Redesigning a minibinder against a Cellia SRA1/Sec31 domain-containing protein

The target is an SRA1/Sec31 domain-containing protein from Cellia, with this sequence: MSGENYRSPTKSHEPGWNDPPPKLTSKSSVTASGGSENTPSREEMFRQIQTVFDEYVQRSEEGRRATVQKRFNLMYQQWTDKKLPEVLEKLIYMLVTALQEQDVNRANAVHRTIVCDHGSVCVMWAPVLRHPIMELQQRGEETGNDDNSIVQPIQ

The starting minibinder is: QEESEEIIEKIEELRRKFREAIDEAEAFLKDSKDDDEEIEDFKYFLIFLSKEFIKRIKKYKKLLN

Every structure and outcome here is a computed prediction, and nothing has been measured.

The first design gives the binder arginine in place of Glu37 and tyrosine in place of Asp41. The modelled interface deteriorates sharply. Both acids had basic partners on the target: Glu37 formed a salt bridge with Arg64, while Asp41 formed one with Arg130 and hydrogen-bonded to His131. The new arginine finds no lasting partner, and the tyrosine hydrogen-bonds to the target's backbone from Val123 to Trp125. Giving up acids on such a positive surface is the likely cost, and the starting design remains the incumbent.

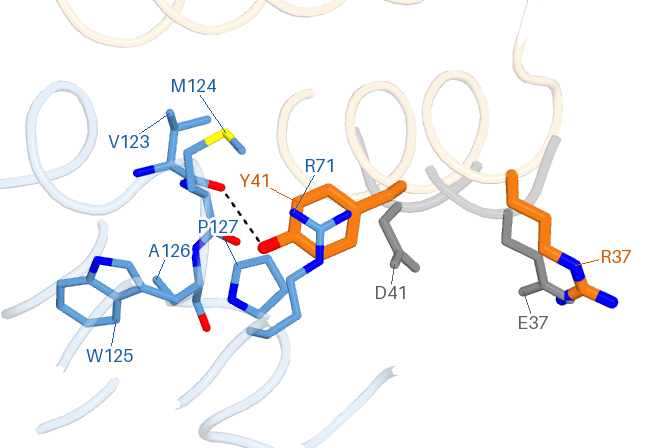
Arg37 and Tyr41 with the target's Arg71 and Val123 to Pro127, the old binder overlaid on the new pose; old side chains are gray, new ones orange and target residues blue. Throughout, dashed lines are the polar contacts of just the one model drawn; only those that persist from model to model count as bonds in the text.

With valine in place of Asp41 and methionine in place of Phe45, the modelled interface is again much poorer. No reliable pose emerges, so there are no new contacts to read. Phe45 had rested against the target's Val115, Val123, Ala126 and Pro127, a nonpolar patch well suited to an aromatic ring. Losing that ring, the charge of Asp41, or both could be responsible.

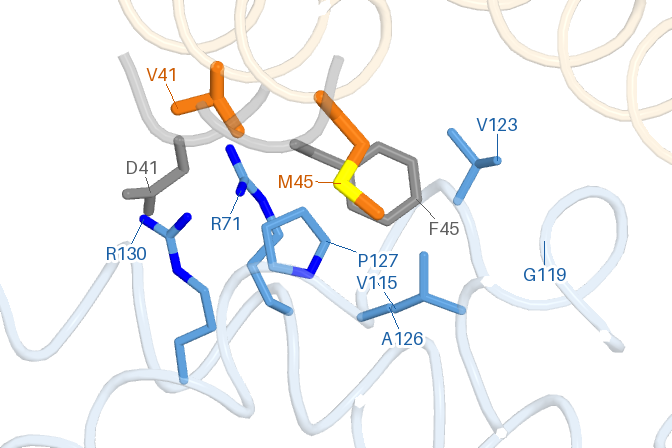
Val41 and Met45 with target residues including Val115, Val123, Pro127 and Arg130.

Next comes histidine in place of Glu37, alone on the binder's second helix. The modelled interface improves. Instead of a salt bridge to the target's Arg64, the histidine lies against that arginine and hydrogen-bonds to the backbone of the target's Gly63. Meanwhile the binder's Asp41 picks up Arg64, and its Glu40 pairs with the target's Arg130. Histidine seems to add an anchor while neighboring acids take over the charge pairing. This design becomes the incumbent.

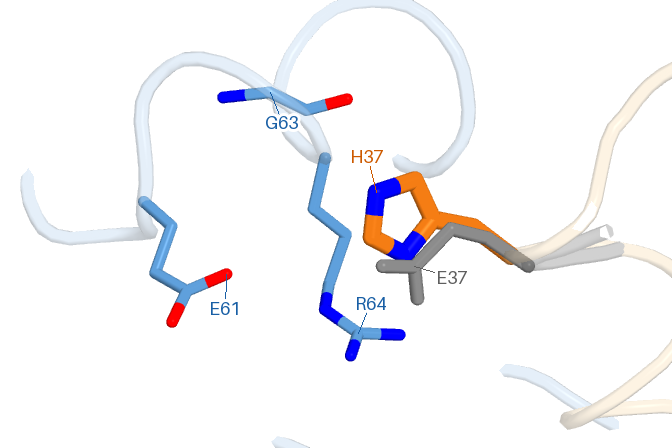
His37 in place of glutamate, with the target's Glu61, Gly63 and Arg64.

Methionine in place of Glu40, together with lysine in place of Arg56, makes the modelled interface deteriorate. Glu40 had salt bridges to the target's Arg64 and Arg130, which uncharged methionine cannot make. Lys56 still touches the target's Cys116 but lacks the arginine's bridge to Asp117, and the binder's His37 loses its backbone hydrogen bond. Either substitution could account for the decline, and neither is kept.

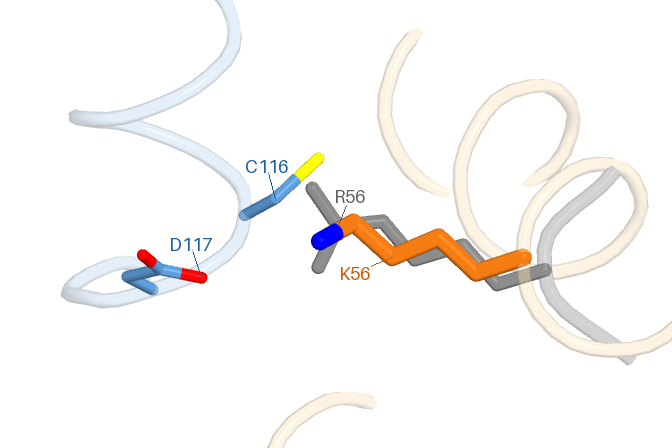
Lys56 in place of arginine, with the target's Cys116 and Asp117.

Arginine in place of the binder's Lys61 leaves the modelled interface essentially unchanged. Neither side chain makes lasting contact with the target, and the charge is the same, so the incumbent stays.

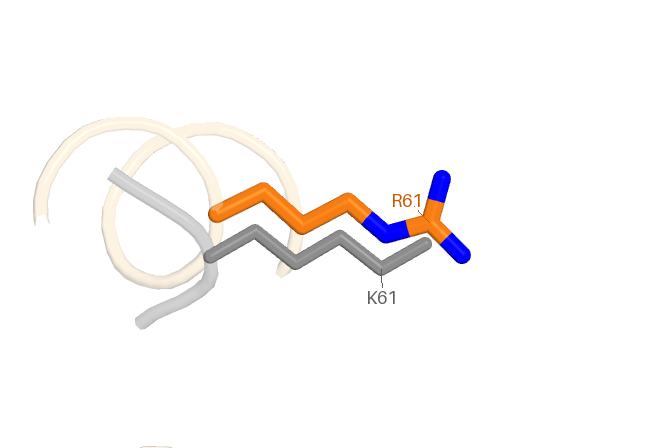
Arg61 in place of lysine, with no target residue near enough to draw.

The following design has glycine in place of Asp35 and arginine in place of Glu40, and the modelled interface deteriorates badly. Asp35, in the loop between the binder's helices, had hydrogen-bonded to the target's Thr67. Glycine has no side chain to offer and may loosen the loop. Arg40 puts positive charge where an acid had paired with the target's arginines, and it finds no partner. The binder's Asp41 also loses its bridge to the target's Arg130.

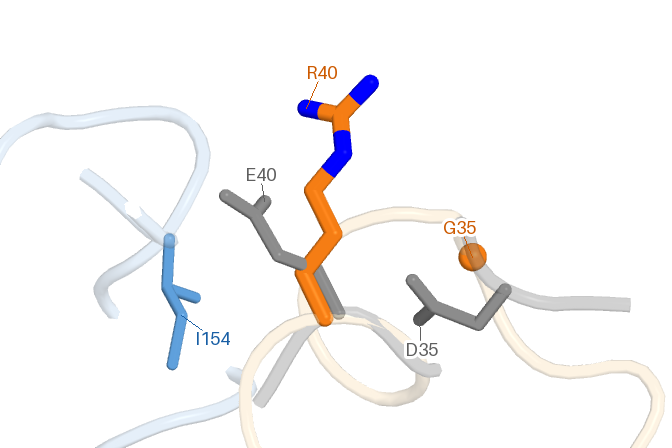
Gly35 and Arg40 with the target's Ile154, the old binder overlaid on the new pose.

When the binder takes valine in place of His37 and glutamine in place of Glu38, the modelled interface worsens. Valine touches the target's Arg64 and Thr67, but its side chain cannot hydrogen-bond to Gly63. Glutamine retains a hydrogen bond to the target's Arg71, where glutamate had salt bridges to both Lys70 and Arg71. Each substitution weakens a polar link, so the loss cannot be assigned to just one.

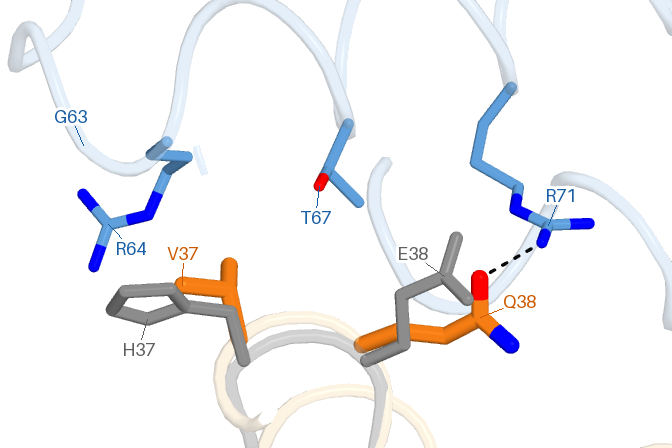
Val37 and Gln38 with the target's Gly63, Arg64, Thr67 and Arg71, the old binder overlaid on the new pose.

Glutamate in place of Tyr44 is tried by itself, and a large deterioration of the modelled interface follows. The tyrosine lay against the target's Arg130. An acid might be expected to pair with that arginine, yet Glu44 only grazes it, and the binder's Phe18, Phe28 and His37 lose contacts elsewhere. The inference is that this position needs the broad face of a ring more than an opposite charge.

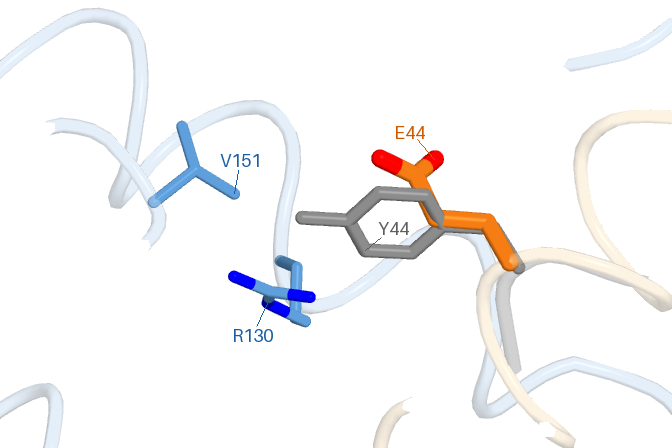
Glu44 with the target's Arg130 and Val151, the old binder overlaid on the new pose.

The modelled interface deteriorates with arginine in place of Glu52. Both side chains sit against the target's Arg112 and Cys116, but the new one brings its positive charge close to that of Arg112. Repulsion is the likely explanation, and the incumbent keeps its glutamate.

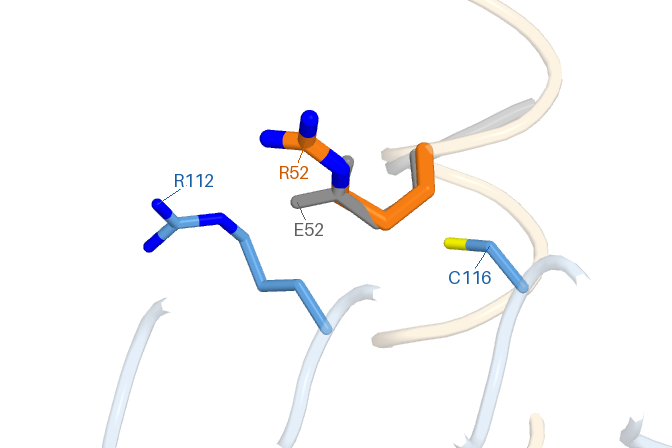
Arg52 in place of glutamate, with the target's Arg112 and Cys116.

Putting methionine in place of Leu49 also sets the modelled interface back. Methionine meets the target's Val115 just as leucine did, so the local contacts do not explain the result. Farther away, the binder's Phe18 leaves the target's Cys116 and its Phe42 leaves Met124, perhaps because the unbranched side chain seats the helices differently.

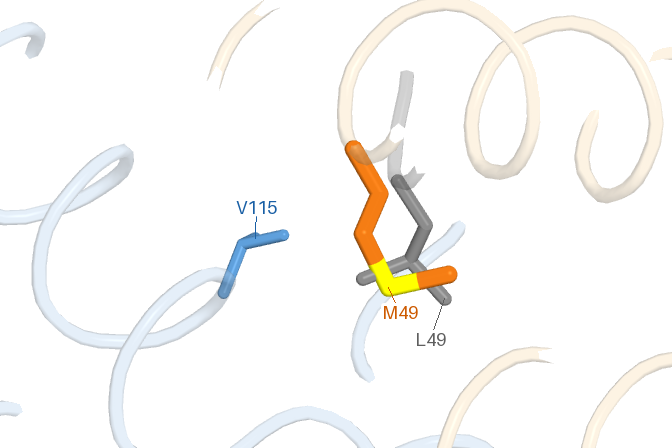
Met49 in place of leucine, with the target's Val115.

Another design combines alanine in place of Glu24 with glutamine in place of Tyr44. Here the modelled interface deteriorates steeply. Ala24, on the binder's first helix, preserves the contact with the target's Val123 and adds Ser120. Gln44 has no steady hold on the target's Arg130, and the binder's Glu40 loses its bridge to that residue. Given the earlier result at position 44, the missing ring is the stronger suspect.

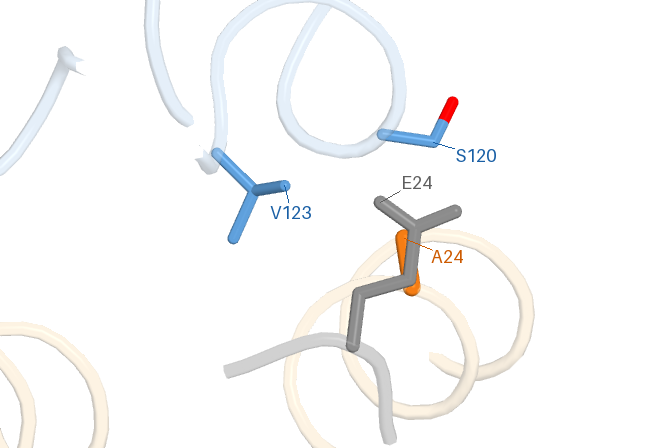
Ala24 in place of glutamate, with the target's Ser120 and Val123.

With leucine in place of Phe18 and glutamine in place of Phe42, the modelled interface falls far behind the incumbent's. Leucine does not maintain Phe18's contact with the target's Cys116. Glutamine only brushes the target's Arg71, Val123 and Pro127, whereas Phe42 pressed against Arg71, Met124 and Pro127. Both substitutions remove aromatic surface, which may also have helped hold the binder's helices together.

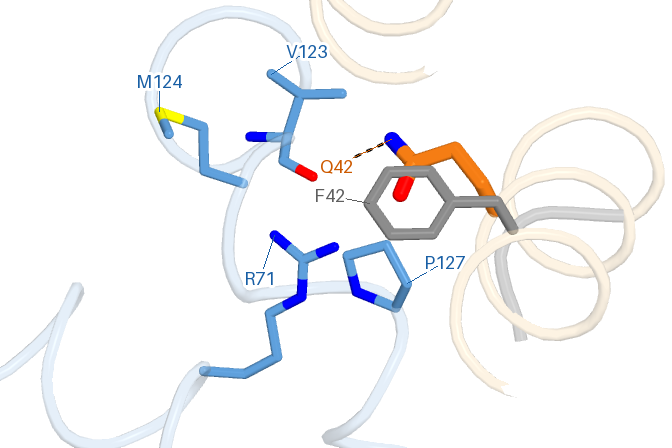
Gln42 in place of phenylalanine, with the target's Arg71, Val123, Met124 and Pro127.

Alanine in place of both Glu20 and Phe28, on the first helix, improves the modelled interface. Position 20 scarcely reaches the target's Ser120 before or after. Ala28 still touches the target's Met124 but gives up the ring's contact with Arg71, and the binder's Phe42 loses Met124. These contacts do not explain the gain, though alanine favors helices and might relieve crowding. Both substitutions join His37 in the new incumbent.

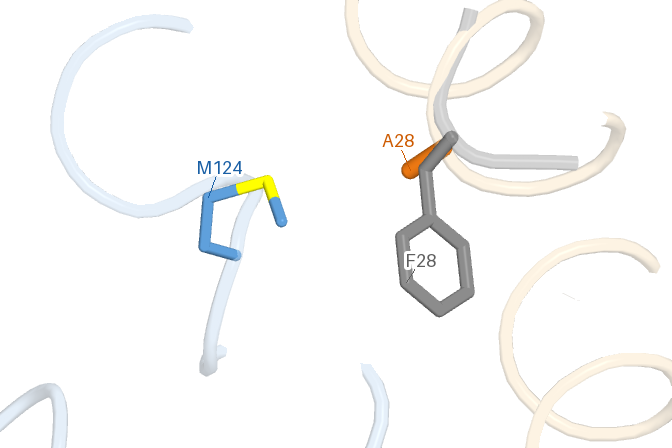
Ala28 with the target's Met124, the old binder overlaid on the new pose.

Phenylalanine in place of Ala25 comes paired with tryptophan in place of Asn65, and the modelled interface deteriorates greatly. Alanine hardly touched the target's Val123, while the ring packs against both Val123 and Pro127. However, the pose shifts, and the binder's Phe18, His37 and Glu40 all lose contacts. Position 65 stays clear of the target either way, so bulk at position 25 is the likelier cause.

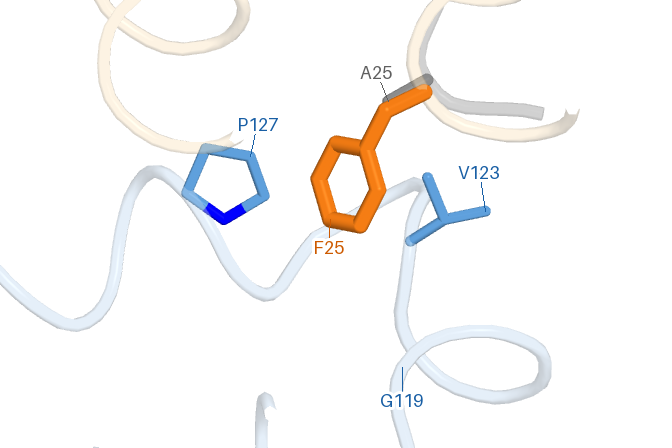
Phe25 in place of alanine, with the target's Gly119, Val123 and Pro127.

The modelled interface holds steady with methionine in place of Leu63. Near the end of the binder's second helix, neither residue engages the target consistently, and the leucine is retained.

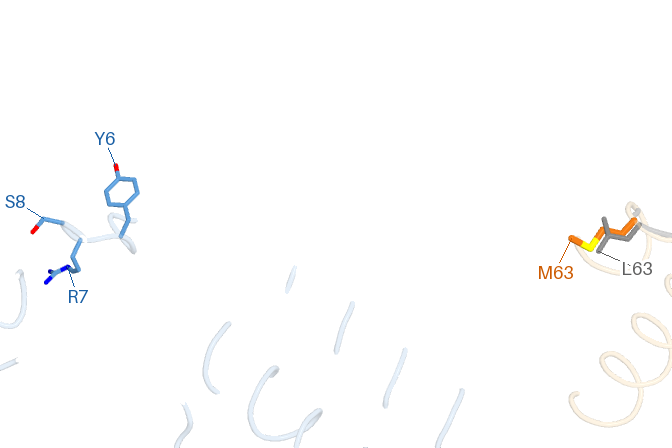
Met63 in place of leucine, with the target's Tyr6, Arg7 and Ser8.

Alanine in place of Glu24 returns, now with methionine in place of Lys59, and the modelled interface is about the same. Ala24 touches the target's Val123 as the glutamate did, and position 59 has no stable contact in either form. Although the background has changed, this supports the idea that losing Tyr44 drove the earlier decline with Ala24. The incumbent stands.

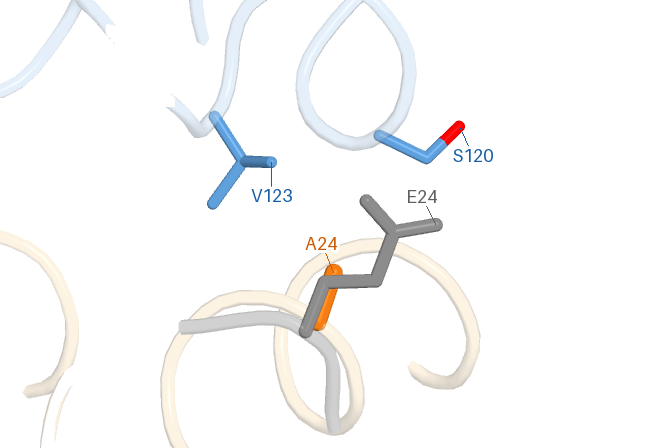
Ala24 in place of glutamate, with the target's Ser120 and Val123.

Methionine in place of Phe42, alone, causes the modelled interface to deteriorate. It keeps the target's Pro127 and reaches Val123, but loses Arg71. A flat ring can lie along an arginine side chain, and neither methionine nor the earlier glutamine appears to replace that support.

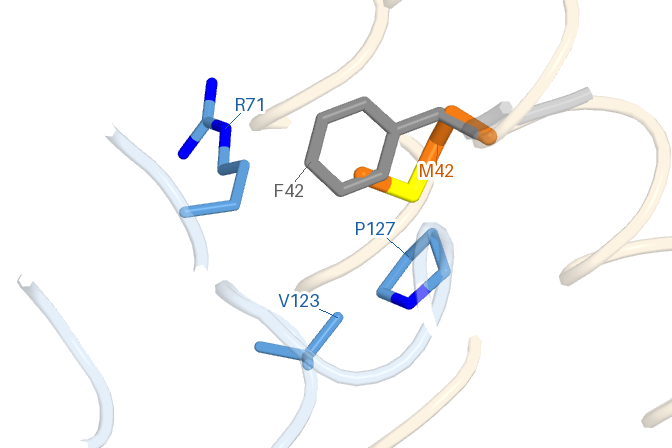
Met42 in place of phenylalanine, with the target's Arg71, Val123 and Pro127.

For serine in place of Asp35 and glutamine in place of Tyr44, the result is a poorer modelled interface. Serine preserves the hydrogen bond to the target's Thr67, though with less packing. Gln44 does rest on the target's Arg130 this time, but the binder's Glu40 again loses its bridge there. Either substitution may contribute, although every design lacking Tyr44 has lost ground.

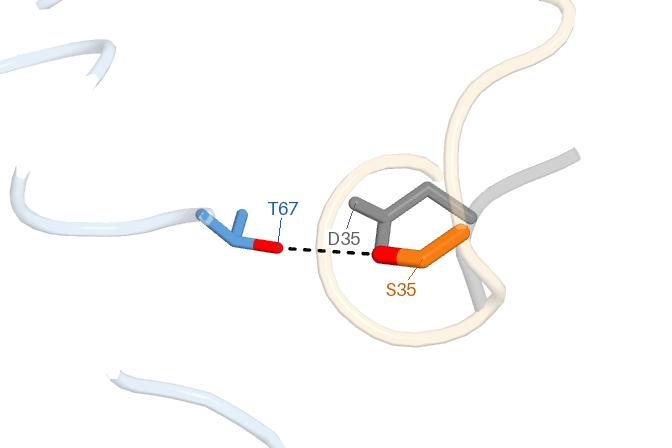
Ser35 in place of aspartate, with the target's Thr67.

The best design overall carries Ala20, Ala28 and His37, and its confidently modelled interface is a large improvement on the start: QEESEEIIEKIEELRRKFRAAIDEAEAALKDSKDDDHEIEDFKYFLIFLSKEFIKRIKKYKKLLN

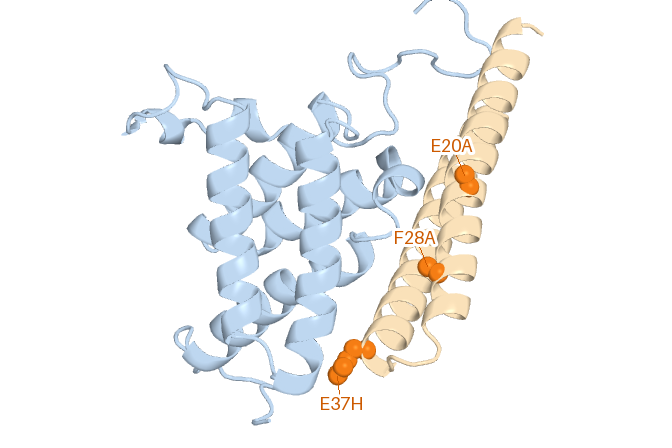
The final complex, with the target pale blue, the binder pale orange and the side chains that differ from the start as orange spheres.

For this target, the predictions favor a binder whose second helix offers a nonpolar center flanked by acids. Phe45 covers the target's Val115, Val123, Ala126 and Pro127, with Phe48 and Leu49 also on Val115. Rings are preferred at binder positions 42 and 44, against the target's Arg71 and Arg130, and leucine does better than methionine at 49.

Around that center, the models favor Glu38 facing the target's Lys70 and Arg71, Glu40 and Asp41 facing Arg130, and Glu52 facing Arg112, although only Glu52 was changed alone. Position 37 does better with histidine, which reaches the backbone of the target's Gly63, and the binder's Asp35 supplies a hydrogen bond to Thr67.

On the binder's first helix, the predictions favor keeping Phe18 against the target's Cys116 and using alanine at 20, 25 and 28, on evidence from paired substitutions. They argue against new positive charge opposite the target's arginines, stripping rings from the second helix, and adding bulk near the target's Val123. Conservative substitutions at binder positions 61 and 63 are expected to make little difference.